Engineer: The target is an HTH merR-type domain-containing protein from Paenibacillus.

Target sequence: MLSYILDGAASLLGLTPLELKQYLQDGDSIRHIAEHQGFSAAQFSEQLLEHISMTLKEAQTSGQITQRRHEDDLQLARQQIERLVDIHEDQEF

Starting minibinder sequence: SPELLRRNERRFRSLVAQVDAITGLAEAFEQEAAAQGGGSAAAEDDRELLRILIDIAIRWLKRFKKNASPEQLPFVRRALRILRRLRRA

Analyst: All structures and outcomes here are computed, not measured, with each effect judged by comparing predicted interfaces.

Engineer: What does I56V do in the binder's second helix?

Analyst: It comes out ahead in the prediction and becomes the template. Ile56 touched the target's Leu24, Ile87, His88 and Glu89. Val56 keeps His88 and Glu89 and adds Gln25, while the binder's Ile52 takes over Leu24. The shorter branched side chain may let the helix settle more comfortably.

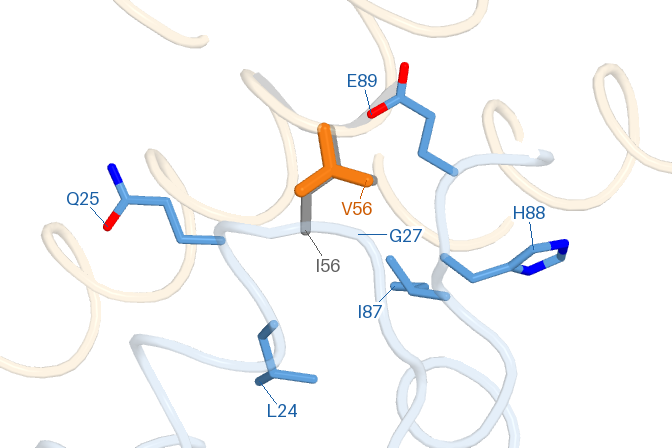
I56V, with the old side chain gray, the new one orange and target residues, including Leu24, Gln25, His88 and Glu89, blue. Dashes in these pictures mark polar contacts in a single prediction; the description keeps to bonds found in a majority of the models.

Engineer: Next is N67R, farther along that helix.

Analyst: It scores level with the template, which stays. Asn67 had no steady partner, and Arg67 forms a salt bridge with the target's Glu92. A charge pair at the rim may add little because water competes for both partners.

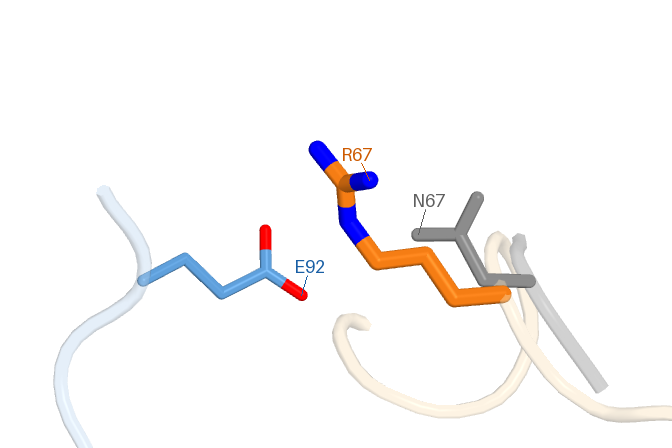
N67R beside the target's Glu92.

Engineer: What about R11K, G24F and V56F together?

Analyst: The modelled interface deteriorates sharply. In the first helix, Lys11 still touches the target's Glu92 but loses arginine's salt bridge to Asp90 and hydrogen bond to the Phe93 backbone. Phe24 meets the target's Met1, Leu76 and Gln80, giving up glycine's backbone hydrogen bond to Arg83. Phe56 leaves His88 and Glu89 for Leu24, keeping Gln25. The rings may crowd the interface, but no replacement can be blamed alone.

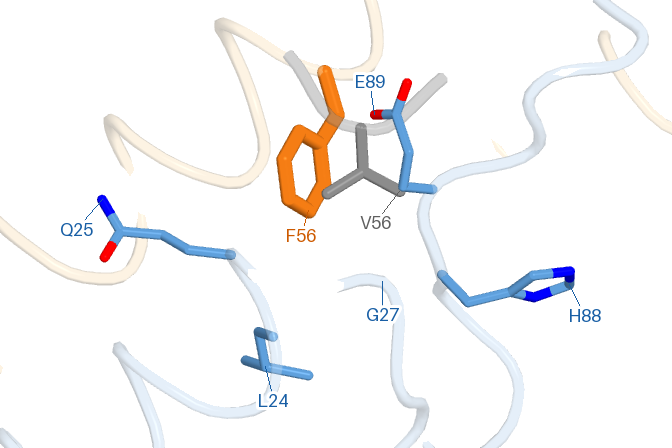
V56F among the target's Leu24, Gln25, His88 and Glu89.

Engineer: And R7I, R11K and R59E?

Analyst: That set scores far below the template, and the binder shifts position. Residue 7 has no steady partner either way, and Lys11 only grazes the target's Asp90 and Glu92. Glu59 loses arginine's salt bridge to the target's Glu89 and hydrogen bond to the Gln25 backbone. Removing positive charge beside an acidic tail is a plausible cause.

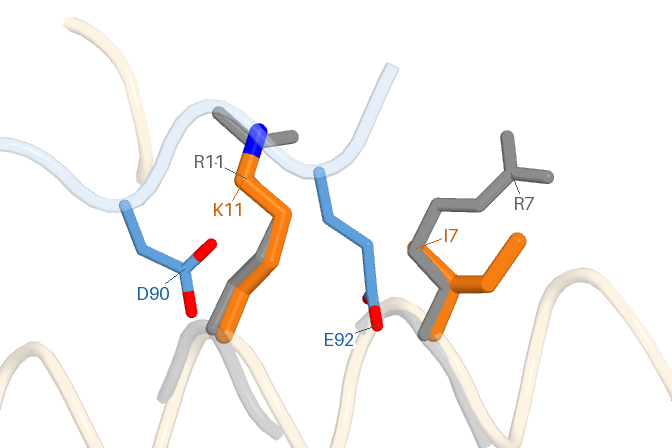
R11K and R7I near the target's Asp90 and Glu92, with the old binder laid onto the new pose.

Engineer: How does L53N fare in the second helix?

Analyst: It underperforms badly in silico. Leu53 rested against the target's Leu84 and Ile87, whereas Asn53 keeps only Ile87, and the binder's Arg63 loses its hydrogen bond to the Asp90 backbone. A polar amide probably suits this hydrophobic patch poorly, since it sheds water without gaining a bonding partner.

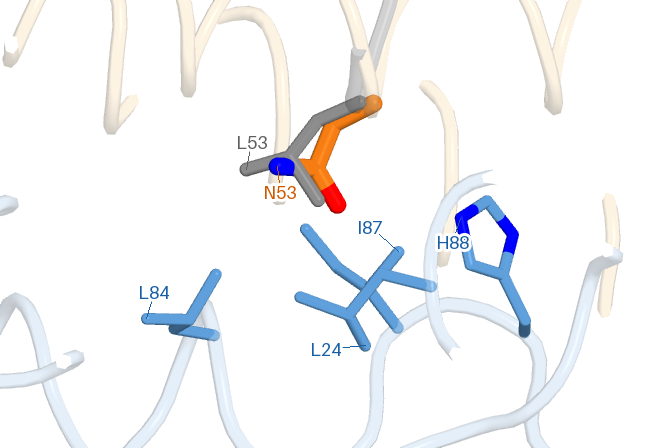
L53N beside the target's Leu84 and Ile87.

Engineer: What happens with R7M, early in the first helix?

Analyst: The prediction is essentially unchanged, so the template stays. Neither Arg7 nor Met7 holds a steady target contact, which suggests this charge matters little to the interface.

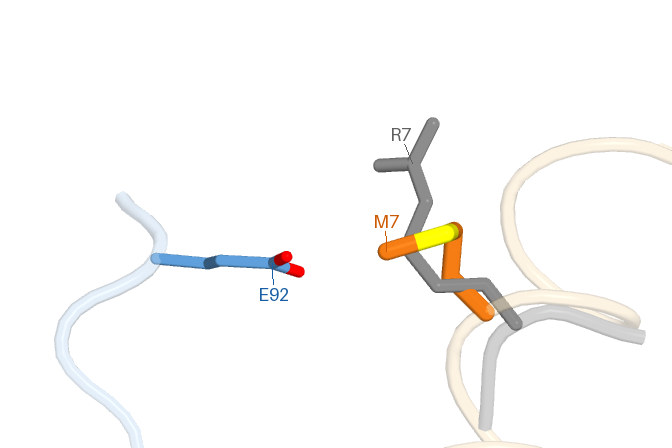
R7M with the target's Glu92.

Engineer: And D46G, near the start of the second helix?

Analyst: It roughly ties with the template and is not kept. Asp46 touched the target's Leu2 and hydrogen-bonded to Ser3 and the Met1 backbone, while Gly46 only brushes that stretch. The binder's Leu49 loses Leu2, but its Phe29 picks up that residue and its Glu32 bonds to the Met1 backbone, perhaps compensating.

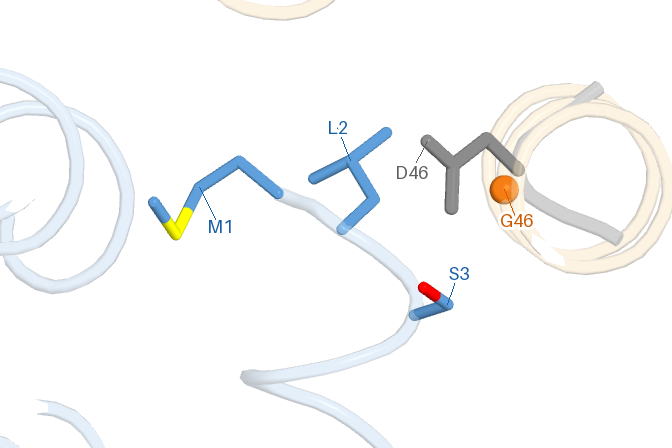
D46G beside the target's Met1, Leu2 and Ser3.

Engineer: What does I22Y do in the first helix?

Analyst: It is far inferior by the score. Tyr22 touches the target's Ile87 as isoleucine did, but the binder's Leu53 moves from Ile87 to Leu24, Ile52 loses Leu24, and Glu32 loses Leu76. The larger ring seems to disturb its neighbours' fit.

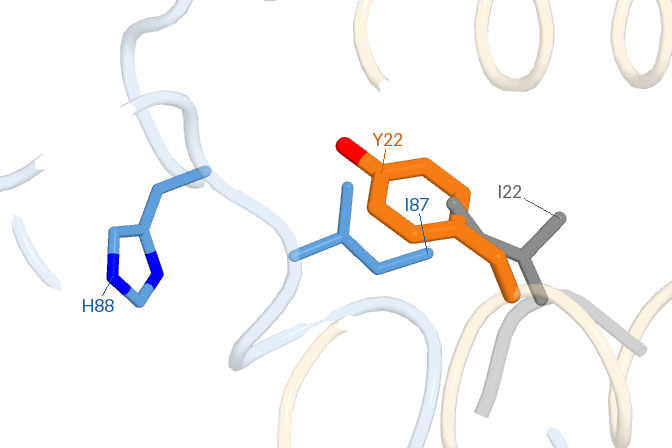
I22Y near the target's Ile87 and His88.

Engineer: Take Q36M, D46E and L49P as one round.

Analyst: They come out far behind in the prediction, with a shifted pose. Residue 36 only skims the target's Arg69 either way, and Glu46 loses aspartate's hydrogen bonds to Met1 and Ser3. Pro49 keeps leucine's contacts with the target's Leu2 and Leu6 and adds Ser3. Proline tends to distort helices, so it is a suspect, though it is not tested alone.

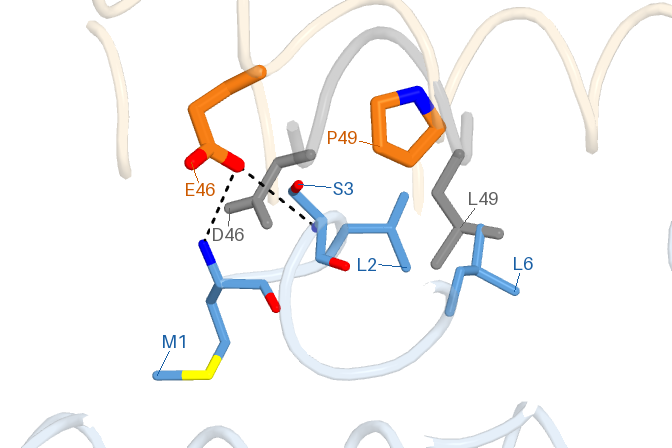
L49P and D46E by the target's Met1, Leu2, Ser3 and Leu6, with the old binder laid onto the new pose.

Engineer: What of R11Y, D46W and L53H?

Analyst: The pose moves, and the design scores far below the template. Tyr11 hydrogen-bonds to the target's Glu89 but cannot keep the Asp90 salt bridge. Trp46 abandons the target's first residues for Ile5 and Leu84, while His53 trades Leu84 for Leu24. A polar residue at 53 echoes L53N, although any of these replacements could contribute.

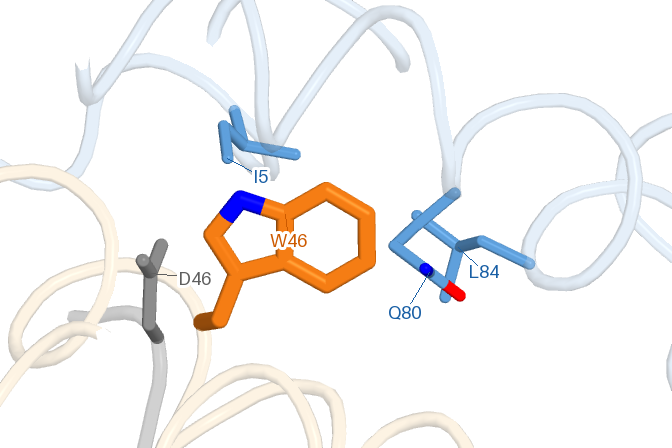
D46W near the target's Ile5, Gln80 and Leu84, with the old binder laid onto the new pose.

Engineer: How do Q18K, V56A and R63K do?

Analyst: Together they underperform heavily in silico. Lys18 keeps the hydrogen bond to the target's His88 backbone and gains a salt bridge with Asp90, but leaves Ile87. Ala56 has no steady contact, so it may be too small to fill valine's place. Lys63 touches the target's Phe93, losing arginine's links to Glu89 and Asp90.

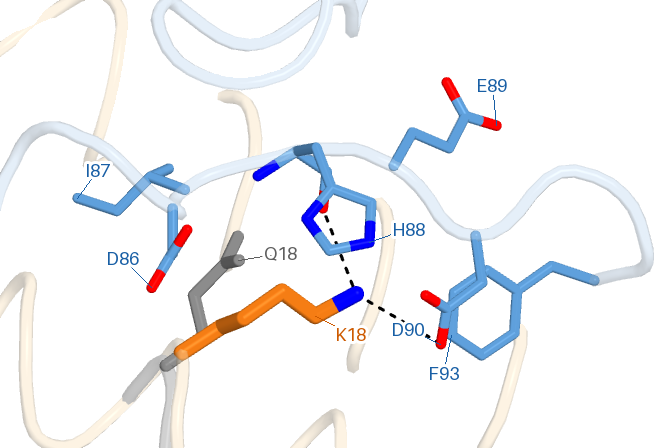
Q18K among the target's Ile87, His88 and Asp90.

Engineer: And S14H, Q18S and E32R, all in the first helix?

Analyst: The modelled interface deteriorates greatly. His14 meets the target's His88 more fully than serine did, but Ser18 loses the bond to that residue's backbone and hardly reaches Ile87. Residue 32 leaves the target's Leu76, and its arginine pairs with Asp73 while approaching the like-charged Arg69. The binder's Arg11 also loses Asp90. These losses may outweigh the gains.

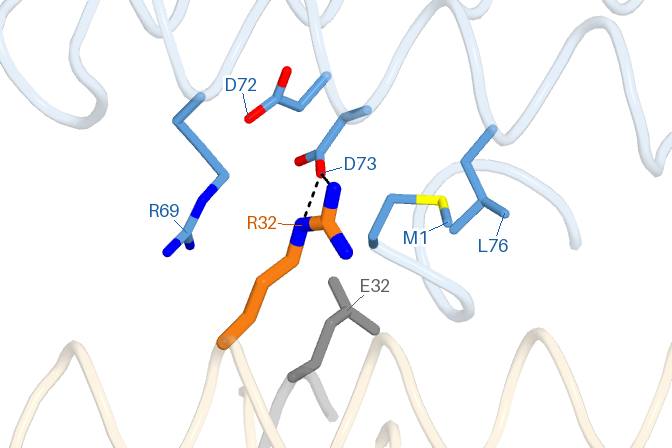
E32R near the target's Arg69, Asp73 and Leu76.

Engineer: What about Q36D, W60F and R63K?

Analyst: This combination outperforms the template in silico and replaces it. Asp36 has no steady partner, where glutamine only grazed the target's Arg69. Phe60 keeps tryptophan's contacts with the target's His88, Glu89 and Asp90 and adds Phe93. Lys63 preserves the Glu89 salt bridge and Asp90 backbone bond, and also meets Phe93, as does the binder's Phe64. A cluster around that ring may explain the gain, but no replacement earns sole credit. R63K also appeared in a losing round, so its company seems to matter.

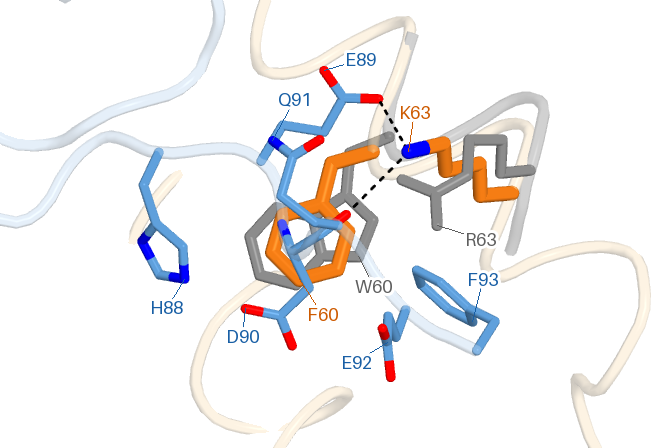
R63K and W60F along the target's tail from His88 to Phe93.

Engineer: How does L25W fare in the first helix?

Analyst: It falls far behind in the prediction. Leu25 lay against the target's Gln80 and Arg83, and Trp25 swaps Gln80 for Leu2 and Leu84. The binder's Asp20 gains a salt bridge with Arg83, but Gly24 loses its backbone bond there and Lys63 loses its bond to Asp90. The bulky ring may push the binder out of its seat.

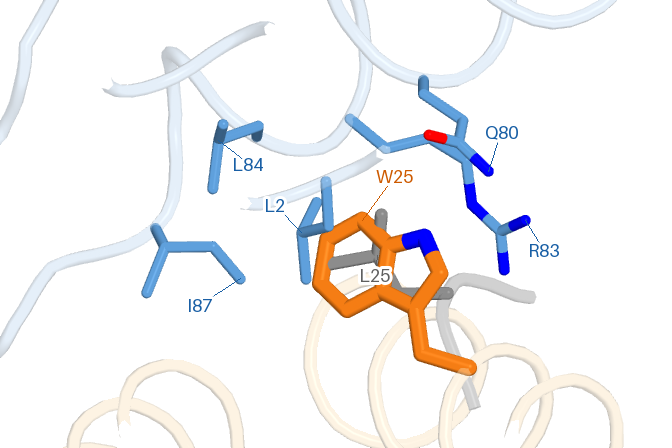
L25W among the target's Leu2, Gln80, Arg83 and Leu84.

Engineer: What does D46P do?

Analyst: It is plainly inferior by the score. Pro46 touches the target's Leu2 but loses the hydrogen bonds to Met1 and Ser3. Glycine lost those without penalty, so the likelier cause is proline's rigid ring upsetting the local fit: the binder's Leu49 now loses Leu6 as well as Leu2.

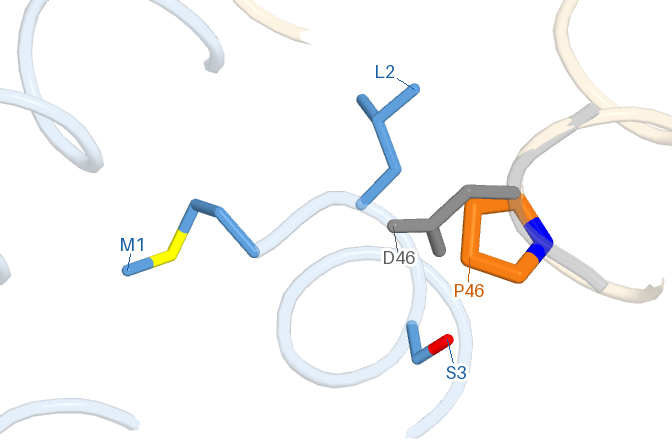
D46P beside the target's Met1, Leu2 and Ser3.

Engineer: And S14F, L25M and A42E?

Analyst: They score below the template. Phe14 leans on the target's His88, which serine only brushed, and Met25 adds Leu2, Leu84 and Ile87 to leucine's contacts. Glu42, where alanine skimmed the target's Ser3, bonds to the Met1 backbone and touches Tyr4. However, the binder's Gln18 loses a hydrogen bond to His88, Phe60 loses His88, and Lys63 loses its Asp90 bond. A loosened hold on the tail may cost more than the new contacts return.

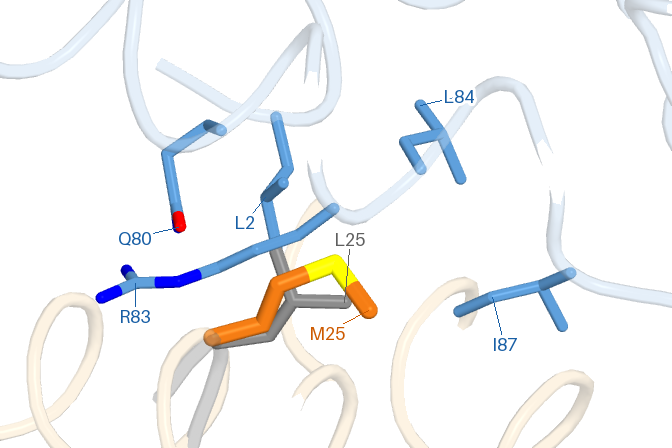
L25M among the target's Leu2, Gln80, Arg83, Leu84 and Ile87.

Engineer: Which design is best overall?

Analyst: The one carrying I56V, Q36D, W60F and R63K. It scores above the starting design and its predicted interface is confident, though whether it really binds is unknown.

Final sequence: SPELLRRNERRFRSLVAQVDAITGLAEAFEQEAAADGGGSAAAEDDRELLRILIDVAIRFLKKFKKNASPEQLPFVRRALRILRRLRRA

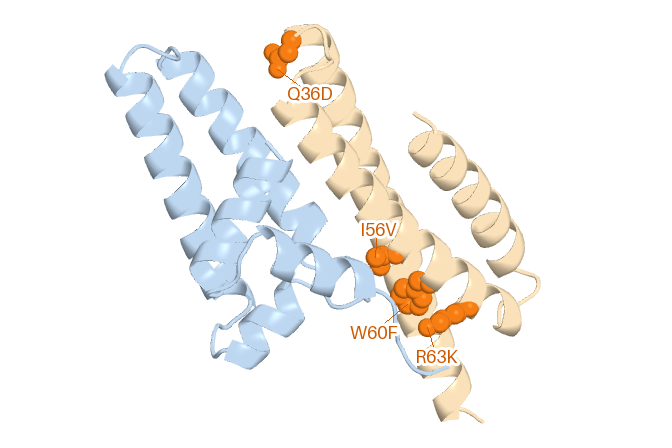
The final complex, with the target pale blue, the binder pale orange and side chains that differ from the start as orange spheres.

Engineer: So what does this target want from a binder?

Analyst: The predictions favor a hydrophobic centre of moderately sized side chains. The binder's Ile22 and Leu53 cover the target's Ile87, with Leu53 also on Leu84, and its Leu25 lies against Gln80 and Arg83. Its Leu49 meets the target's Leu2 and Leu6, and Ile52 meets Leu24. At binder position 56, valine is preferred to isoleucine.

For the target's acidic tail, they favor positive side chains at binder positions 11, 59 and 63, pairing with Asp90 and Glu89, and Gln18 bonding to His88. The best design also sets Phe60 and Phe64 against the target's Phe93. Much of this evidence comes from combined replacements, so individual preferences are less certain.

Binder positions 7 and 67 tolerate the single replacements tried, and 46 accepts glycine. The predictions argue against large rings at 22 and 25, a polar residue at 53, proline at 46 and probably 49, and extra contacts gained at the expense of the hold on the target's tail.